Biochemist: Our target is the Toprim domain of recombination protein RecR from Bacteroides fragilis: SMVCVVENIRDVMAVEATQQYRGLYHVLGGVISPMDGVGPGDLQIESLVRRVAEGGINEVILALSTTMEGDTTNFYIYRKLEKMGVKLSVLARGVS

The starting binder is a nanobody: QVQLVESGGGLVQAGGSLRLSCAASGFTLSSYGMAWFRRAPGKEREFVAYINALGDFIEYTDSVKGRFTISRDHAKNTVSLQMNSLRPEDTAVYYCAKFRIRNSRLYAYWGQGTRVTVSA

Folding the sequences together gives this model.
């Protein structure tokens, strides 16, 4: 199955509105932002890793903001999941 | 065209130091997170160090913590890797990479690499 990773609960509504994804969600509670004092340990990243490690998830879809903070968070998640045999992709949330 | 060119590799004795440099052309590094990876002969590339666009988030693989330092210089449009206390197991081709997720895919842009050989 698939899981879509979002920053906050409001983002679930935004992803649903695109009609591109119908599946499970994982809410991080934010993005990595050293300026704001938010590190990886303040987010639901380790729980995401555990969820993937339990099996049954073959694709993790990243639907974080396209800001510098979102890109940092995407990289960190990639690093934590890279050796776990899951496909990582990004959900397109609109037209550019 | 977007290009990344690594330099600074060479032969060095164990315990020595090298400074690798990554220069970008065709784009400005300040907007991107940058990483160093390395590949020993016959092995897969492994992560070494990452620095985000602002320079305020840095991560190292465990085996190089305390010995390697990643930094960036916005004025020179470069990213560097200072490698101290080098060990034979650090021998590899080192690649600078721009990490990007685009068009529902994960992408990384790689340079051609610079060879580091650490003799016992």
């Amino acid at each position: 199955s698939m899981v879509c990773v979002v920053e906050n609960i409001r983002d679930v509504m935004a992803v649903e509105a695109t009609q591109q994804y119908r599946g499970l969600y994982h809410v991080l509670g934010g993005v990595i932002s050293p300026m704001d004092g938010v590190g990886p340990g303040d987010l639901q990243i380790e729980s995401l890793v555990r969820r993937v490690a339990e099996g049954g998830i073959n694709e993790v879809i990243l639907a974080l903001s396209t800001t510098m903070e979102g890109d940092t968070t995407n990289f960190y998640i990639y690093r934590k999941l890279e050796k776990m045999g899951v496909k990582l992709s990004v959900l397109a949330r609109g037209v550019s | 065209q977007v290009q990344l060119v690594e330099s600074g590799g060479g032969l060095v004795q164990a315990g020595g130091s090298l400074r690798l440099s990554c220069a970008a052309s065709g784009f400005t590094l300040s907007s991107y997170g940058m990483a160093w990876f390395r590949r020993a002969p016959g092995k897969e590339r492994e992560f070494v160090a990452y620095i985000n666009a602002l320079g305020d988030f840095i991560e190292y693989t465990d085996s190089v913590k305390g010995r390697f330092t990643i930094s960036r210089d916005h004025a020179k449009n470069t990213v560097s890797l200072q490698m101290n206390s080098l060990r034979p197991e650090d021998t590899a081709v080192y690649y600078c990479a721009k990490f990007r997720i685009r068009n529902s895919r994960l992408y990384a842009y790689w340079g051609q690499g610079t060879r580091v050989t650490v003799s016992a």

How does it sit?

Structural biologist: With each chain numbered sequentially, CDR2 covers a patch including target P34, M68, T72 and F75. Framework F47 rests against target F75 and R79, while CDR3 spans the target's helical Y78 and strand residues L88 and V90. All structures and binding effects here are computed, with no experimental test.

Biochemist: What happens with A53I, F57L and F99R?

Structural biologist: A53 touches target M68, F57 nestles among target I32, P34, P40, T72 and Y76, and F99 meets target F75 and Y78. This design ranks far lower, with no reliable pose. Placing a charge against aromatic rings may be costly, though no mutation is isolated.

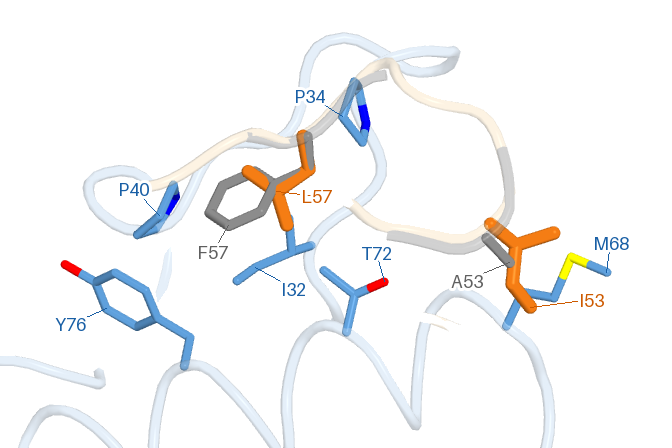
F57L and A53I overlaid on the earlier pose, with old side chains gray, new ones orange, and target residues, including P34, M68 and Y76, blue. Each close-up shows one of several predicted models, with close polar atoms joined by dashes; the description keeps to bonds found in a majority of the models.

Biochemist: And L54G with Y107G?

Structural biologist: L54 leans on target M68; Y107 has no lasting contact. The pair is predicted to strengthen binding and becomes the template, the base for further mutations. G54 only grazes M68, while binder F57 and E59 gain target F75. Removing bulk may let the loops settle differently.

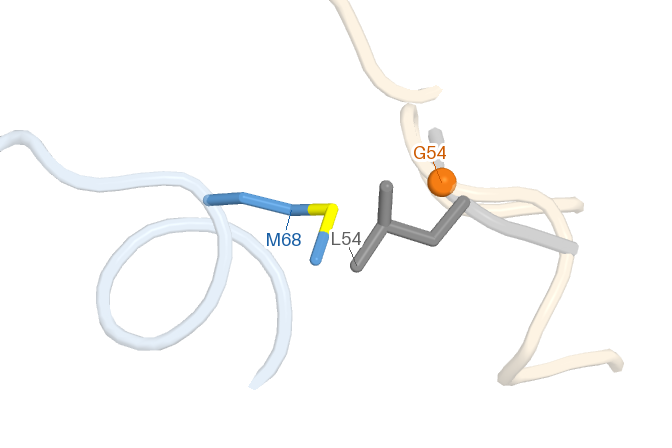
L54G beside target M68.

Biochemist: What about G54R and F99Y?

Structural biologist: G54 skims target M68, and F99 lies against target N74, F75 and Y78. The modelled interaction gets weaker. R54 reaches target M35 and M68 and forms a salt bridge with target E69, but Y99 keeps only F75. Its hydroxyl may suit this patch poorly.

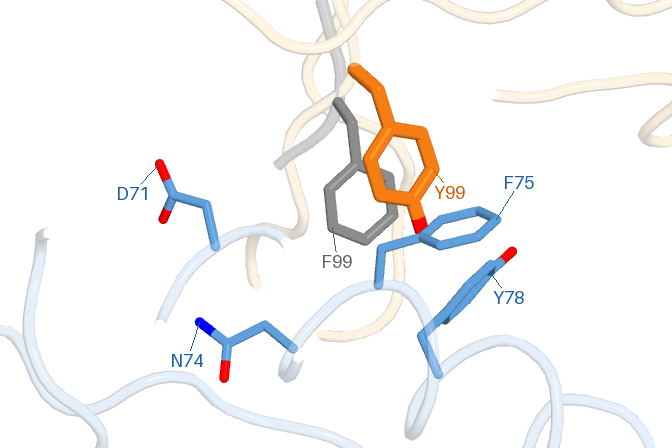
F99Y near target N74, F75 and Y78.

Biochemist: How do Y50V and F57Q fare?

Structural biologist: Both original rings touch target F75, and F57 also meets target I32 and T72. The design scores far below the template and has no dependable placement, plausibly because so much aromatic surface disappears.

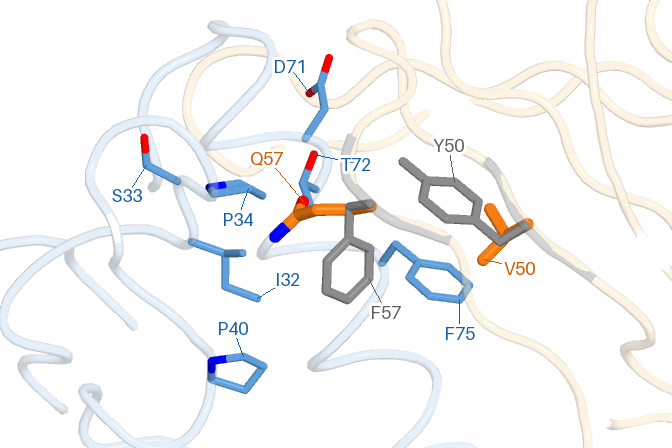
F57Q and Y50V overlaid on the earlier pose, near target I32, T72 and F75.

Biochemist: And D56Q, E59Y and I101V?

Structural biologist: D56 contacts target P34, E59 target F75, and I101 target N74, L88 and V90. Predicted binding weakens sharply. Without a trustworthy pose, contacts cannot tell us why.

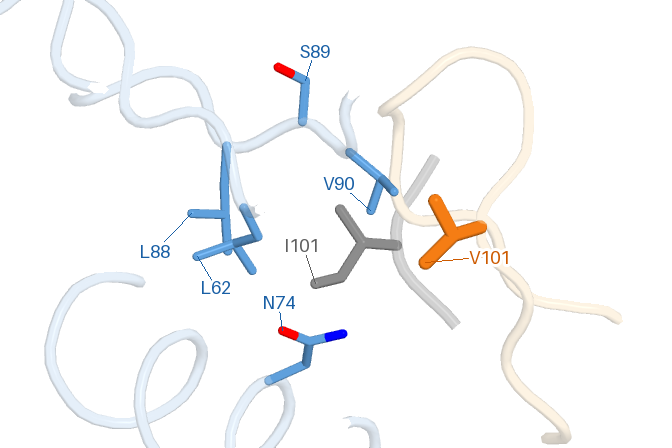
I101V overlaid on the earlier pose, near target N74, L88 and V90.

Biochemist: What do Y50F, A53M and I101T do?

Structural biologist: Y50 rests on target F75, A53 on target M68, and I101 between target N74 and the strand. This design ranks lower. F50 and M53 keep their partners, but the pose shifts: T101 leaves the strand and hydrogen-bonds to target D71, and binder S104 loses its bond to target L88. A looser hold on the strand may be responsible.

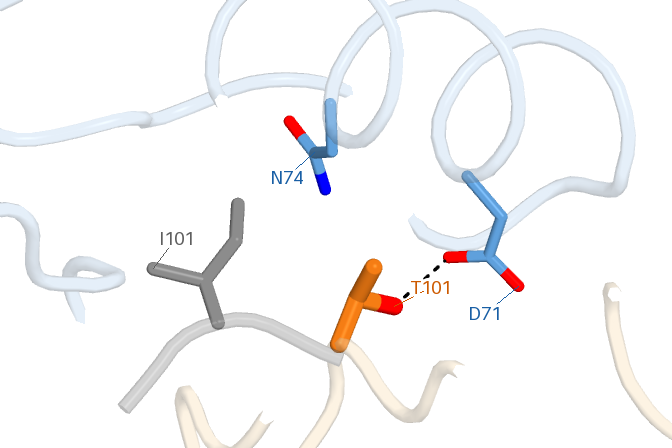
I101T near target D71 and N74, with the old binder overlaid on the new pose.

Biochemist: Suppose we take F99K and I101M?

Structural biologist: F99 and I101 together cover target N74, F75, Y78, L88 and V90. The modelled interaction gets much weaker, and no convincing pose emerges. As with arginine, a charge at binder position 99 is a plausible cause.

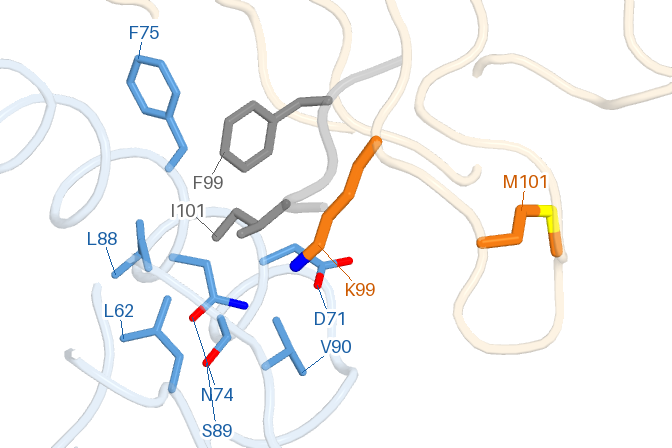
I101M and F99K overlaid on the earlier pose, near target N74, F75 and V90.

Biochemist: And F57I, I101G and L106I?

Structural biologist: F57 touches target I32, T72 and F75, I101 reaches the target strand, and L106 meets target Y78. The design ranks far lower, its placement uncertain. Losing a ring and a whole side chain probably strips packing from both loops.

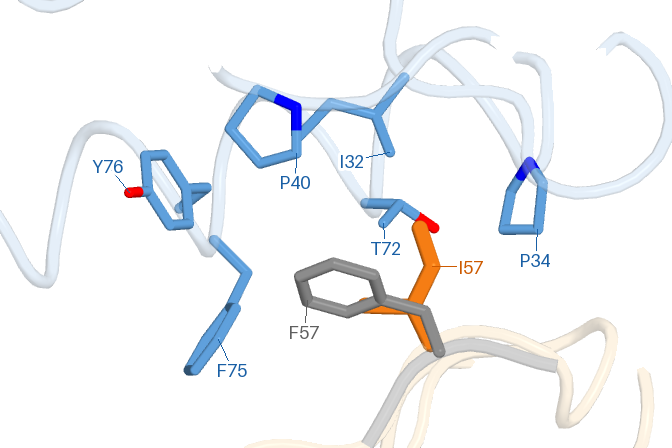
F57I overlaid on the earlier pose, near target I32, T72 and F75.

Biochemist: What about Y50A, E59I and I101F?

Structural biologist: Y50 and E59 both contact target F75, while I101 sits against target N74, L88 and V90. These mutations are predicted to weaken binding greatly, leaving no credible pose. Alanine may uncover F75, and phenylalanine may crowd the strand.

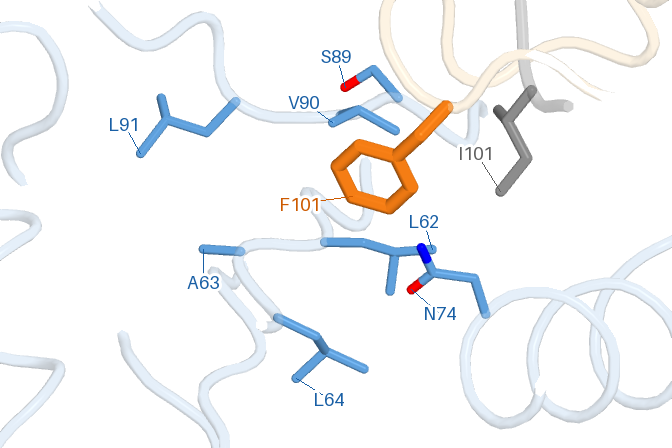
I101F overlaid on the earlier pose, near target L62, N74 and V90.

Biochemist: How about G54I with F99W?

Structural biologist: G54 hardly reaches target M68; F99 meets target N74, F75 and Y78. The design ranks about level, so the template stays. I54 rests on M68 and W99 keeps F75 and Y78, but binder N52 loses packing against target T72. Gains and losses may cancel.

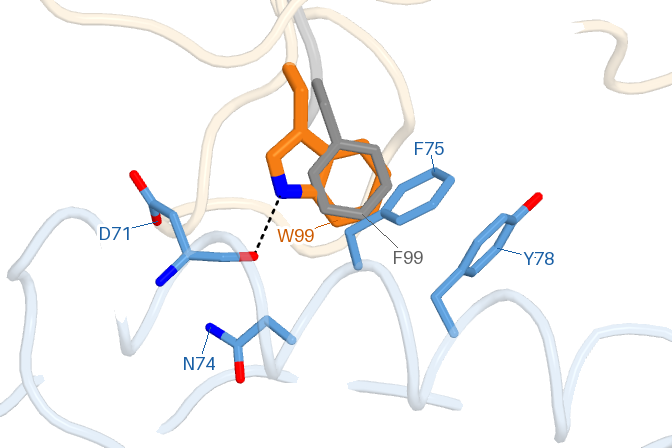
F99W near target N74, F75 and Y78.

Biochemist: And F57S with I101V?

Structural biologist: F57 covers target I32, T72 and F75, and I101 links target N74 to the strand. This scores far below the template, without a reliable pose. Small, polar serine probably cannot replace the ring, though valine may contribute.

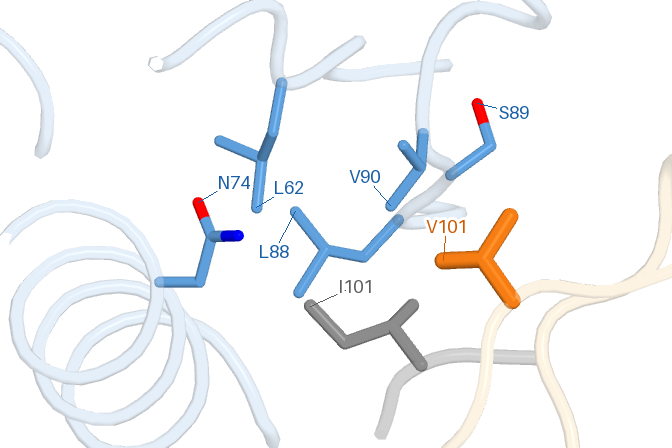
I101V overlaid on the earlier pose, beside target N74, L88 and V90.

Biochemist: What follows from M34I and I101T?

Structural biologist: Binder M34, in CDR1, makes no regular contact; I101 touches target N74, L88 and V90. Predicted binding is essentially unchanged, and the template stays. T101 just brushes V90, but in a shifted pose binder A35 meets target F75, and the backbones of binder R45 and S104 hydrogen-bond to target K83 and V90, respectively. These may compensate.

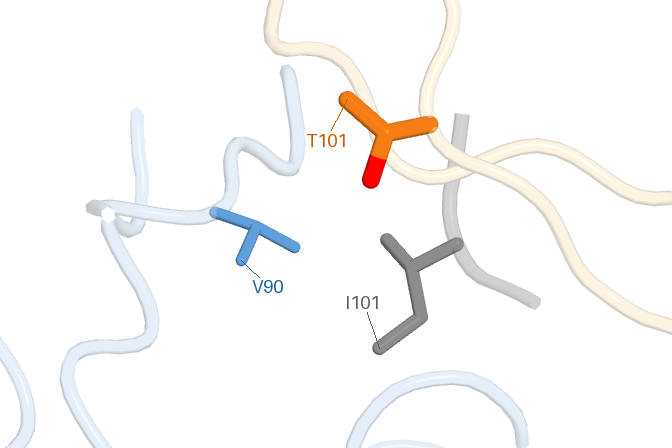
I101T near target V90, with the old binder overlaid on the new pose.

Biochemist: And M34I with N52D and R102L?

Structural biologist: Of these, only N52 consistently engages the target, hydrogen-bonding to its T72. The modelled interaction becomes far weaker, with no clear pose. Since M34I appears tolerated alongside I101T, suspicion falls on burying aspartate's charge or on R102L disturbing CDR3.

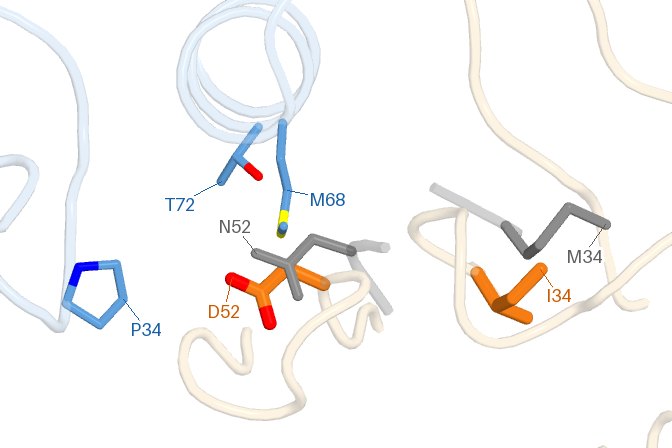
N52D and M34I with target P34, M68 and T72.

Biochemist: What about G54I, D56E and I101L?

Structural biologist: G54 grazes target M68, D56 touches target P34, and I101 meets target N74, L88 and V90. The design scores below the template. I54 contacts M68 and E56 keeps P34, but L101 retains only L88, and binder N52 and A53 lose packing. Those losses may outweigh the gain.

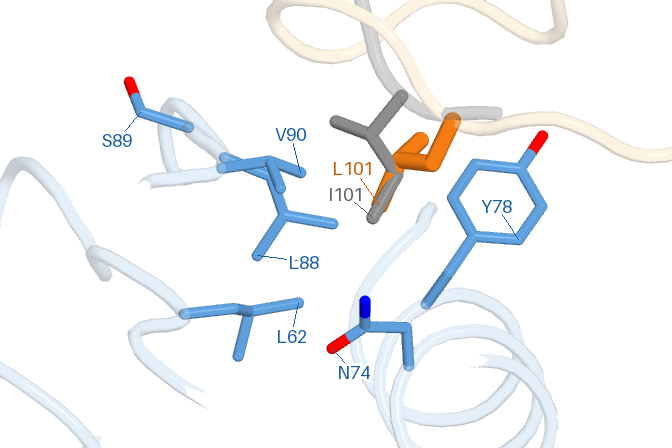
I101L near target N74, L88 and V90.

Biochemist: And F99P, I101T and S104G?

Structural biologist: F99 lies on the target's F75 helix, I101 reaches its strand, and S104 hydrogen-bonds to the backbone of target L88. Predicted binding falls steeply, and the pose is unresolved. Rigid proline and flexible glycine could both distort CDR3.

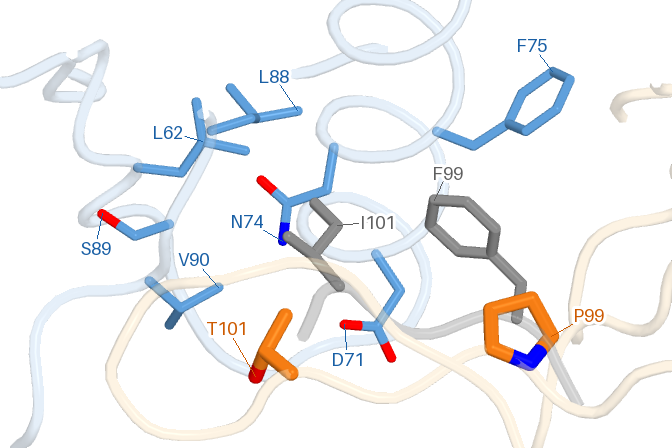
I101T and F99P overlaid on the earlier pose, near target N74, F75 and L88.

Biochemist: How do F99L, I101T and A108Y fare?

Structural biologist: F99 touches target N74, F75 and Y78, I101 target N74, L88 and V90, and A108 nothing consistently. This design ranks higher and becomes the template. L99 keeps phenylalanine's partners, T101 keeps V90, and Y108 lies against target F75, Y78 and E82, hydrogen-bonding to E82. The pose shifts, adding backbone hydrogen bonds from binder G33 and R45 to target D71 and K83, while binder N52 loses its bond to target T72. Tyrosine's added surface may explain the gain, but it is not isolated.

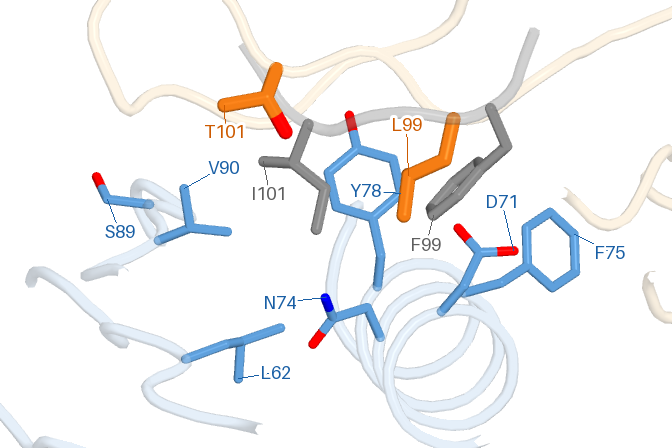
F99L and I101T near target N74, F75, Y78 and V90.

Biochemist: What about N52T, D56Y and T101M?

Structural biologist: The original residues touch target T72, P34 and V90, respectively. The design ranks far below the new template and lacks a dependable pose. Crowding by tyrosine or methionine is possible, but contacts cannot settle it.

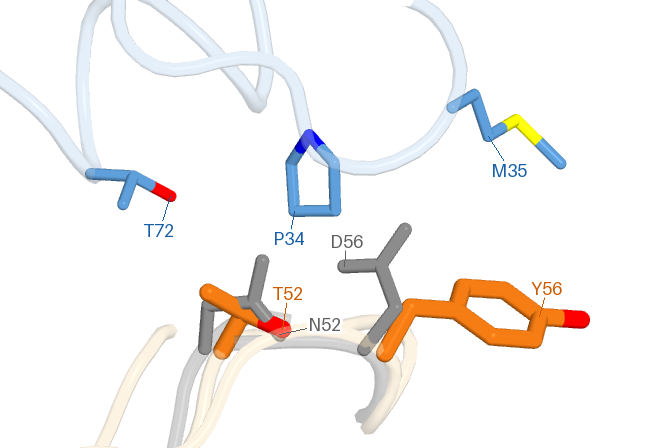
D56Y and N52T near target P34, M35 and T72.

Biochemist: Which design is best overall?

Structural biologist: The one carrying L54G, F99L, I101T, Y107G and A108Y, which ranks far above the start and has a confidently predicted interface: QVQLVESGGGLVQAGGSLRLSCAASGFTLSSYGMAWFRRAPGKEREFVAYINAGGDFIEYTDSVKGRFTISRDHAKNTVSLQMNSLRPEDTAVYYCAKLRTRNSRLGYYWGQGTRVTVSA

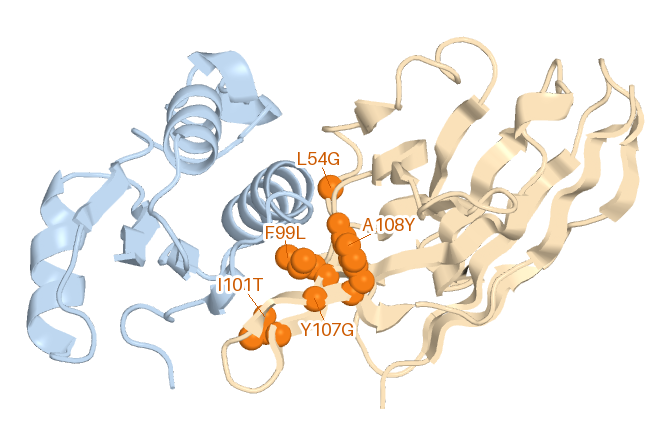
The final complex, with the target pale blue, the binder pale orange and side chains differing from the start as orange spheres.

Biochemist: So what does this target want from a binder?

Structural biologist: The predictions favor hydrophobic cover over target F75 and Y78, supplied by binder F47, Y50, L99, L106 and Y108, with an aromatic F57 against the target's I32, P34 and Y76 patch. Polar contacts surround that core: binder S104 and L106 pair backbones with the target strand, Y108 hydrogen-bonds to target E82, and binder E44 and E59 form salt bridges with target K83 and R79.

In the binder, position 99 accommodates leucine, phenylalanine or tryptophan, 101 takes isoleucine or, in some combinations, threonine, and 54 needs no side chain. The predictions disfavor designs that remove the rings at 50 or 57, replace N52, or put positive charge or proline at 99, although each warning rests on combined mutations.